Designing a minibinder against a STAS domain-containing protein

The target is a STAS domain-containing protein from Mycobacteriaceae.

Target sequence: MTEMLTNGAQTRPGSAALEFATEWRDIDLAVITVIGDVDAANTHRLLDYTLSKVLLCRRMILDLSHVGFFASDGYWMLKTLESRCAMADIEFNLIPGAHVGRVLQICRRADQHVL

Starting binder sequence: PPSWLREMIELARETYRELERQLAEVEASEGADSEAGRRERRQLRRMLEYVQEYLQRFEAEAAQ

A model of the two together, with the target as the first chain:
């Protein structure tokens, strides 16, 4: 069912391995699982993938609990995604896991000093 | 309009075209009238409705 509605694993020569899977639950919920590393070189791929799925649902859960490395660029990607979901009136929920959660706490504290 | 809105409009248009292609492929498949094929067609049509609603909203916002 979902193979035609997902981009599946998206790997290219010269980029870090980063894989996505989407599970469609109920009439209007997309659960996106991300596996691999998130860095400056591939955050745009993650954002593009999630945005392509957000328009197919009313609710989105982004599961980052299986992500290994998570650079600060991922924080800004998440803020962008959250803002786009809010503008489209799409419910966004994050499952960061312990590792990404700690990184996000650090990024949020640093962000609070921006003028 | 802001660049993020133009990007969302383009994304919605690309997504709509892709869903139309997928629906046409399922409609043309030998299993289109199977239980699994009917479920897939219903889901694709519902997704087309969602994307269309989003696109209309984005385009209206861009016209302000």
């Amino acid at each position: 069912m979902t193979e035609m509605l997902t981009n599946g694993a998206q790997t290219r020569p010269g980029s870090a391995a980063l894989e996505f899977a989407t599970e469609w639950r109920d009439i209007d919920l997309a659960v996106i699982t991300v596996i691999g590393d998130v860095d400056a070189a591939n955050t745009h791929r993650l954002l593009d993938y999630t945005l392509s799925k957000v328009l197919l649902c009313r609710r989105m859960i982004l599961d980052l609990s299986h992500v290994g490395f998570f650079a600060s660029d991922g924080y800004w990607m998440l803020k962008t995604l959250e803002s786009r979901c809010a503008m489209a009136d799409i419910e966004f929920n994050l499952i960061p896991g312990a590792h990404v959660g700690r990184v996000l706490q650090i990024c949020r504290r640093a962000d609070q000093h921006v003028l | 309009p802001p660049s993020w809105l133009r990007e969302m409009i383009e994304l919605a248009r690309e997504t709509y075209r892709e869903l139309e292609r997928q629906l046409a492929e399922v409609e043309a498949s030998e299993g289109a009238d199977s239980e699994a094929g009917r479920r897939e067609r219903r889901q694709l049509r519902r997704m087309l409705e969602y994307v269309q609603e989003y696109l209309q909203r984005f385009e209206a916002e861009a016209a302000q």

Every complex described here is a computed model, and every binding outcome is a prediction drawn from those models rather than a measurement.

1. The first design changes binder tyrosine 50 to arginine, and predicted affinity is lower than for the starting sequence, our baseline. From the binder's second helix, Tyr50 rests against target Leu56, Cys57 and Arg58. Arginine forms a salt bridge with target Asp28 and a hydrogen bond to the Leu56 backbone, but it also brings a positive charge close to Arg58. That repulsion, along with packing lost at binder Trp4, Met8 and Tyr54, may outweigh the new bonds. We keep tyrosine.

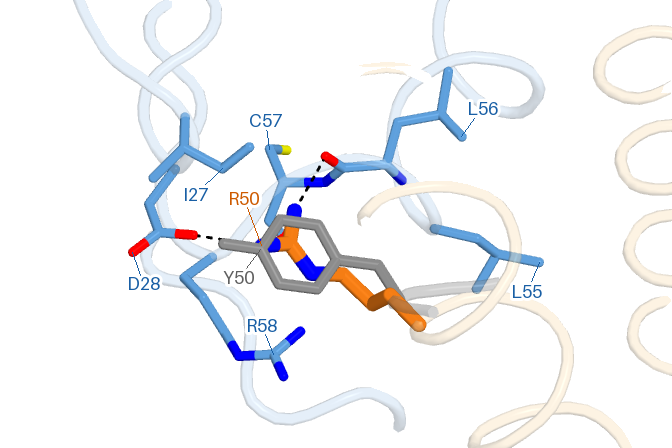
Binder tyrosine 50 to arginine near target Asp28, Leu56 and Arg58, with the old side chain in gray, the new one in orange and target residues in blue. Only one of the repeated predictions is pictured each time, with dashes for its possible hydrogen bonds; the discussion ignores those that don't recur across predictions.

2. In the first helix, changing alanine 12 to phenylalanine is strongly disfavored by the calculation. Ala12 only grazes target Leu55, and with phenylalanine the binder cannot be placed reliably on the target. A likely reading is that the ring needs more room than this position offers. The baseline stands.

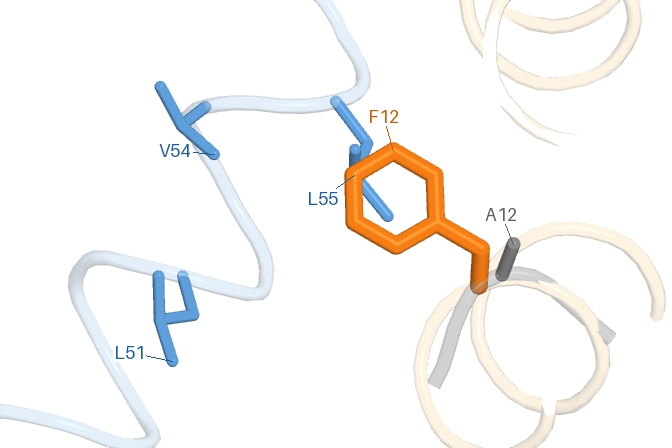
Binder alanine 12 to phenylalanine, laid onto the baseline's pose beside target Leu51, Val54 and Leu55.

3. Next comes valine 51 to alanine, in the second helix, and predicted affinity decreases. Val51 sits against target Leu55, which alanine hardly reaches. Binder Met8 also loses contact with target Leu51, and binder Met47 with target Leu5. Removing valine's methyl groups probably loosens the hydrophobic packing around Leu55, so valine stays.

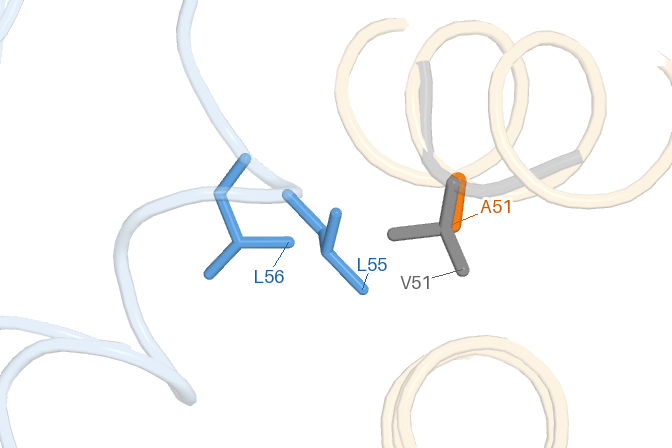
Binder valine 51 to alanine, with target Leu55 and Leu56.

4. With arginine 57 changed to lysine, further along the second helix, predicted affinity is higher. Arg57 donates a hydrogen bond to the backbone of target Ala88, whereas lysine only brushes that residue in this model, and binder Met47 loses its contact with target Leu5. The positive charge is preserved on a shorter side chain, but the contacts do not explain the gain. This design becomes the baseline.

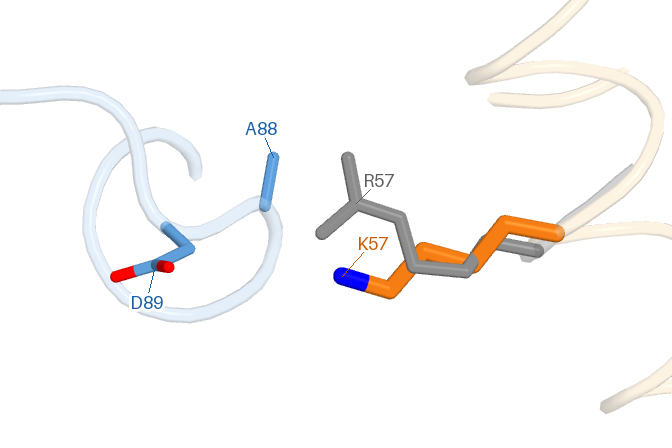
Binder arginine 57 to lysine, beside target Ala88 and Asp89.

5. Changing glutamate 53 to leucine, also in the second helix, sharply decreases predicted affinity. Glu53 forms a salt bridge with target Arg58, while the leucine design has no dependable bound arrangement. Leucine can neither balance arginine's charge nor accept hydrogen bonds through its side chain, which suggests that this pairing matters. We retain glutamate.

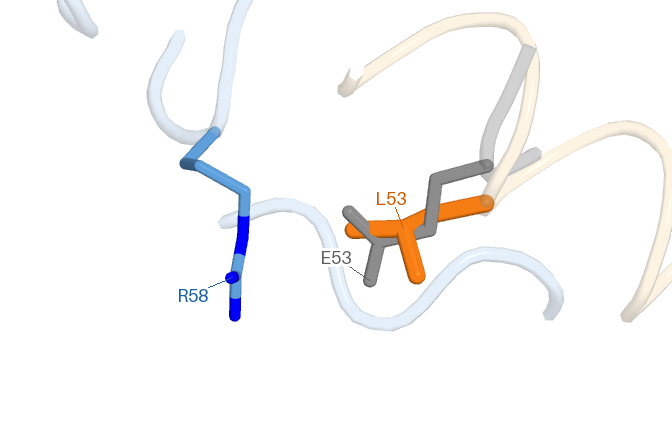
Binder glutamate 53 to leucine, with target Arg58.

6. Near the end of the second helix, glutamate 61 to methionine is favored by the calculation. Neither side chain makes a consistent contact with the target, so the contacts offer no explanation. Removing a negative charge or altering the helix end could act indirectly, though that is speculation. Met61 joins Lys57 in the baseline.

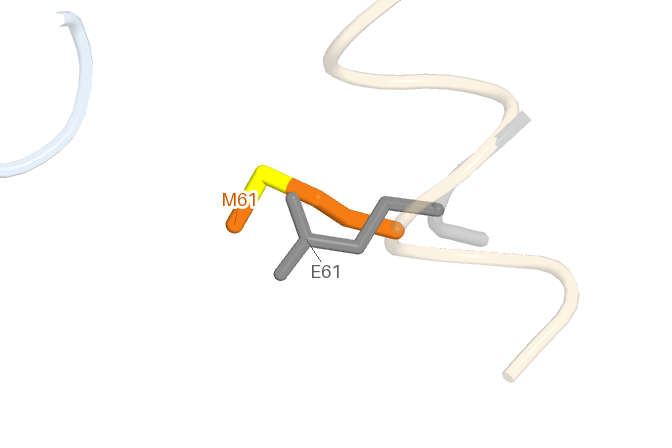
Binder glutamate 61 to methionine, with no target residue near enough to be drawn.

7. When tyrosine 54 changes to isoleucine, predicted affinity is much lower. Tyr54 reaches from the second helix to target Leu55, Ala88 and Ile90, and it hydrogen bonds to Arg58 and the Cys57 backbone. Isoleucine keeps only the Leu55 contact. Binder Thr15 now touches Leu55 too, but binder Phe58 loses it, and binder Leu11 leaves target Ser52. A short, branched side chain apparently cannot span the surface that the ring covers. The edit is dropped.

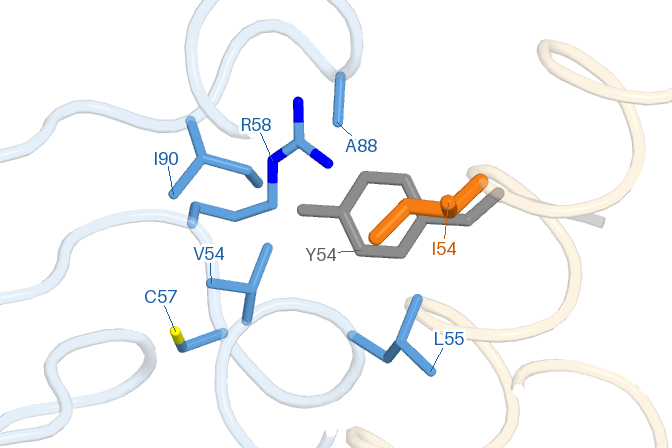
Binder tyrosine 54 to isoleucine, among target Leu55, Cys57, Arg58, Ala88 and Ile90.

8. Back in the first helix, leucine 11 to glutamate brings a large decrease in predicted affinity. Leu11 lies against target Leu51, Ser52 and Leu55, and with glutamate the model gives no trustworthy placement of the binder. Burying a carboxylate between leucines would strip it of water without supplying an opposite charge, a plausible cause of the loss. Leucine remains.

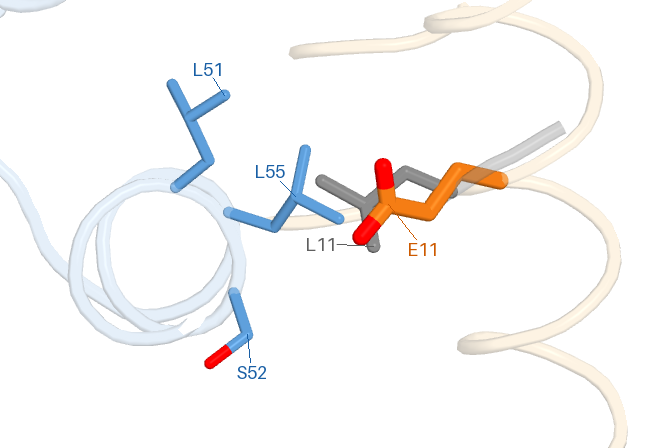
Binder leucine 11 to glutamate, with target Leu51, Ser52 and Leu55.

9. Alanine 12 to phenylalanine is now made on the baseline carrying Lys57 and Met61, and predicted affinity is far lower. As before, alanine's light touch on target Leu55 gives way to a complex whose geometry is uncertain. The edits on the other helix seem to do nothing to relieve the presumed crowding, and we keep alanine.

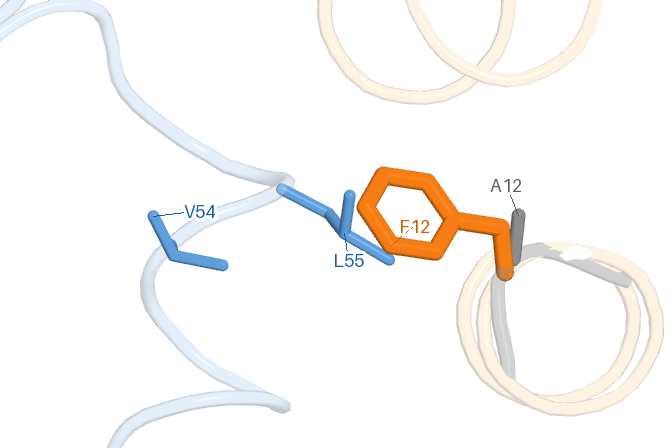
Binder alanine 12 to phenylalanine, superimposed on the baseline's pose near target Val54 and Leu55.

10. The next design changes leucine 11 to proline, which the calculation strongly disfavors. Where leucine meets target Leu51, Ser52 and Leu55, proline leaves no reliable complex to inspect. Proline has less reach and lacks the backbone NH that a helix uses for hydrogen bonding. Taken with the glutamate result, this suggests a need for a hydrophobic residue that also suits a helix. The baseline is unchanged.

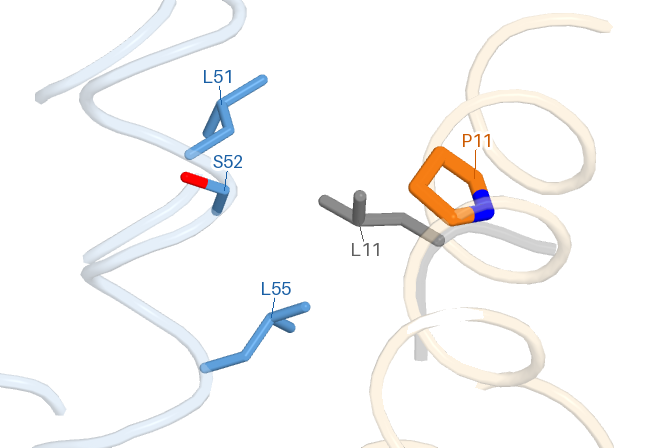
Binder leucine 11 to proline, beside target Leu51, Ser52 and Leu55.

11. Later in the first helix, glutamine 22 changes to phenylalanine, and predicted affinity decreases. Both side chains touch target Leu5, so the contacts do not account for the difference. The ring finds no additional partner, and it may simply leave more nonpolar surface exposed. Glutamine stays.

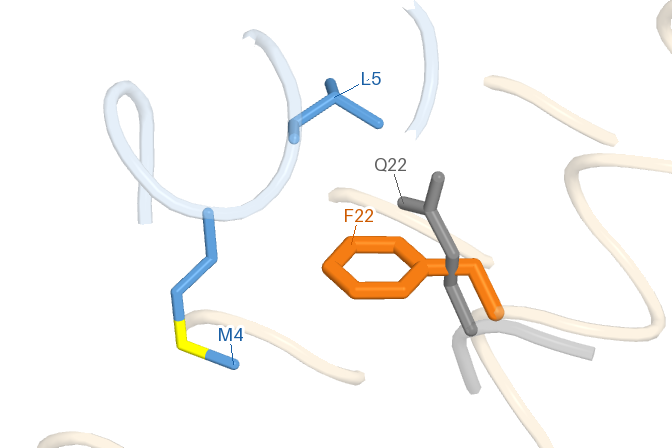
Binder glutamine 22 to phenylalanine, near target Met4 and Leu5.

12. Leucine 44 to valine, in the second helix, leaves predicted affinity about the same. Although Leu44 touches target Leu5 in the starting model, it has no persistent target contact in the present baseline, and neither does valine. That fits a peripheral position able to tolerate a smaller hydrophobic residue. The edit is not carried forward.

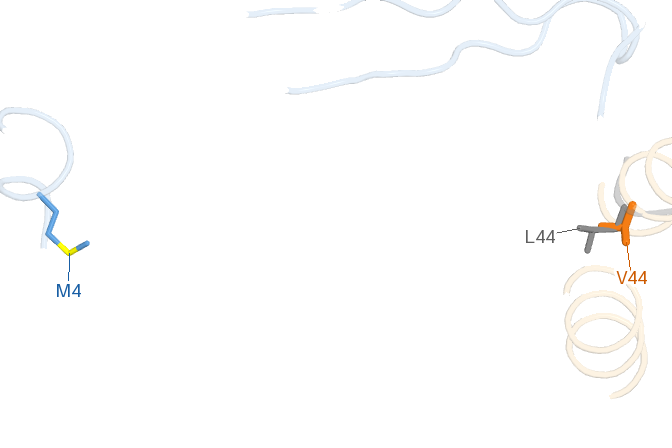
Binder leucine 44 to valine, with target Met4.

13. With tyrosine 54 changed to phenylalanine, predicted affinity is essentially unchanged. The ring still meets target Leu55 and Ala88, but the Ile90 contact and the hydrogen bonds to Cys57 and Arg58 disappear. Elsewhere, binder Ala12 and Thr15 settle against Leu55 and binder Lys57 against Ala88, while binder Leu11 and Phe58 lose some packing. Set beside isoleucine, this suggests that the aromatic ring matters more than the hydroxyl, although the shifted contacts may also compensate. The baseline keeps tyrosine.

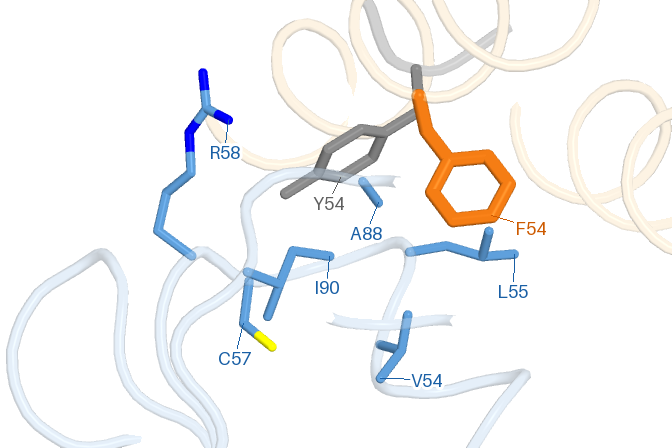
Binder tyrosine 54 to phenylalanine, among target Leu55, Cys57, Arg58, Ala88 and Ile90.

14. One helical turn further on, phenylalanine 58 to isoleucine makes predicted affinity much lower. Binder Phe58 lies across target Leu55 and Ala88, whereas isoleucine maintains no contact with the target. Binder Tyr54 also loses its hydrogen bonds to target Cys57 and Arg58, and a new contact between binder Met61 and target Met87 does not make up the loss. Here too, the reach of a ring seems to supply something that hydrophobicity alone cannot. We retain phenylalanine.

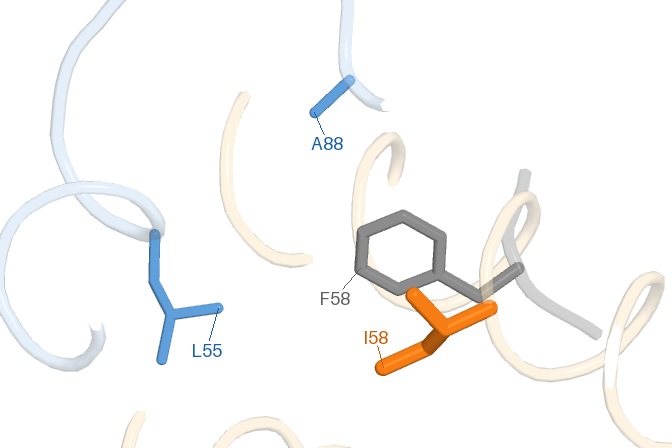
Binder phenylalanine 58 to isoleucine, with target Leu55 and Ala88.

15. Arginine 46 to tryptophan, in the second helix, is heavily disfavored by the calculation. Arg46 runs alongside target Ile27 and hydrogen bonds to its backbone, but the tryptophan design has no well-defined position on the target. A rigid, bulky ring is probably a poor substitute for a flexible chain with a charged tip beside this loop. Arginine stays.

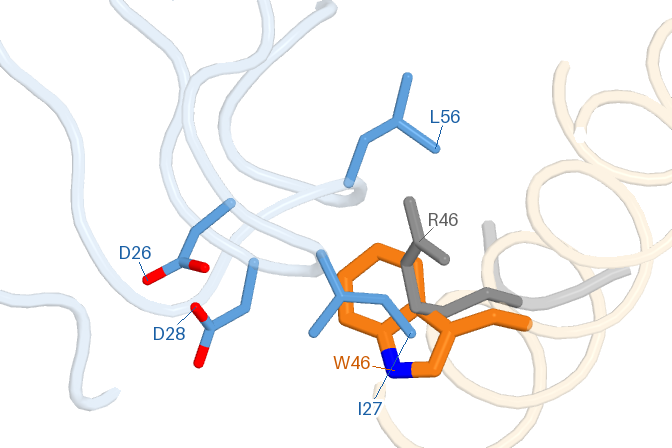
Binder arginine 46 to tryptophan, near target Asp26, Ile27, Asp28 and Leu56.

16. For lysine 57 to methionine, predicted affinity decreases steeply. In the current baseline's model, Lys57 donates a hydrogen bond to the backbone of target Ala88. Methionine leans on that residue but cannot make the bond. Since both lysine and arginine are preferred in their place in the calculations only as charged donors have been seen here, the comparison points to the lost amino group, whose positive charge may also suit nearby target Asp89. We keep lysine.

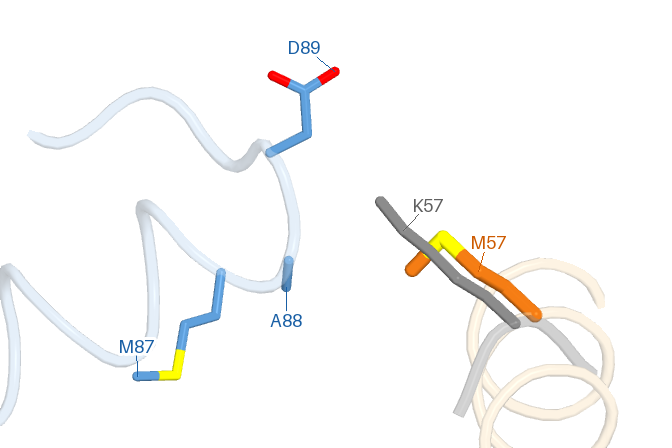
Binder lysine 57 to methionine, beside target Met87, Ala88 and Asp89.

17. Changing tyrosine 50 to asparagine increases predicted affinity. In the baseline, Tyr50 rests against target Asp28, Leu56, Cys57 and Arg58. Asparagine still touches Leu56 and Arg58, and it adds hydrogen bonds to Asp28, Arg58 and the Leu56 backbone. Nearby, binder Gln43 gains a hydrogen bond to the backbone of target Ile27, and binder Arg46 forms a salt bridge with Asp28, though it also approaches the like charge of Arg58. A small, neutral amide can both donate and accept hydrogen bonds, so it plausibly suits this patch of mixed charge better than tyrosine or arginine does. Asn50 enters the baseline.

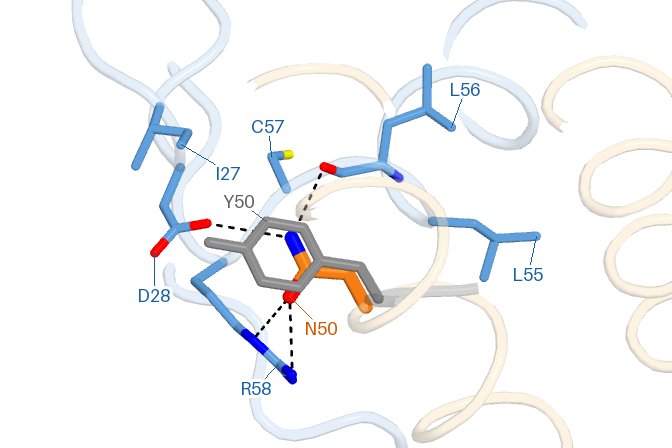
Binder tyrosine 50 to asparagine, with target Ile27, Asp28, Leu56, Cys57 and Arg58.

The best design overall combines arginine 57 to lysine, glutamate 61 to methionine and tyrosine 50 to asparagine. Its predicted affinity is much higher than that of the starting binder, and its interface is modeled with confidence.

Final binder sequence: PPSWLREMIELARETYRELERQLAEVEASEGADSEAGRRERRQLRRMLENVQEYLQKFEAMAAQ

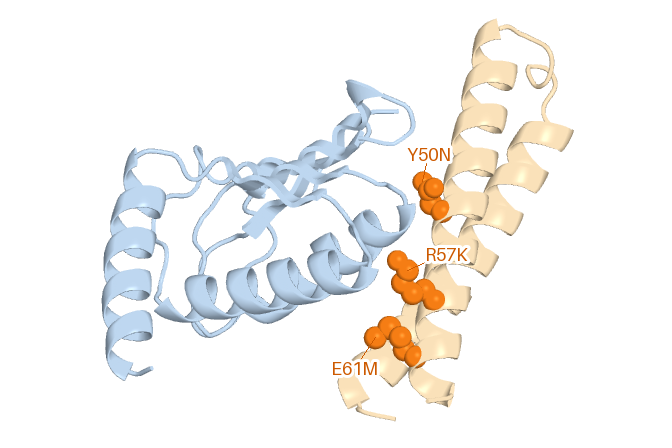
The whole final complex, with the target in pale blue, the binder in pale orange and the changed side chains Asn50, Lys57 and Met61 as orange spheres.

So what does this target want from a binder? The predictions favor close hydrophobic cover over the target's Leu51, Leu55 and Leu56, extending toward Ala88 and Ile90. On the binder, that means leucine at position 11, valine rather than alanine at 51, and aromatic rings at 54 and 58, with tyrosine and phenylalanine about equal at 54. In the final model, binder Trp4 also meets target Arg84 and Met87, binder Leu19 meets target Leu56, and binder Met47 meets target Trp24 and Leu56, although no edit tests these positions.

Along the target's loops, the predictions favor matched polar chemistry. Binder Arg46 faces target Ile27 and Asp28, the neutral amide of binder Asn50 links target Asp28 and Arg58, and binder Glu53 supplies a negative charge for Arg58. Binder Lys57 bonds to the backbone of target Ala88 and, in the final model, forms a salt bridge with Asp89. Methionine is favored over glutamate at binder position 61, for reasons the contacts leave open.

The calculations argue against a bulky ring at binder positions 12, 22 and 46, against glutamate or proline at 11, and against trading the rings at 54 or 58 for isoleucine. They also disfavor a positive charge at 50 and nonpolar replacements for the charges at 53 and 57.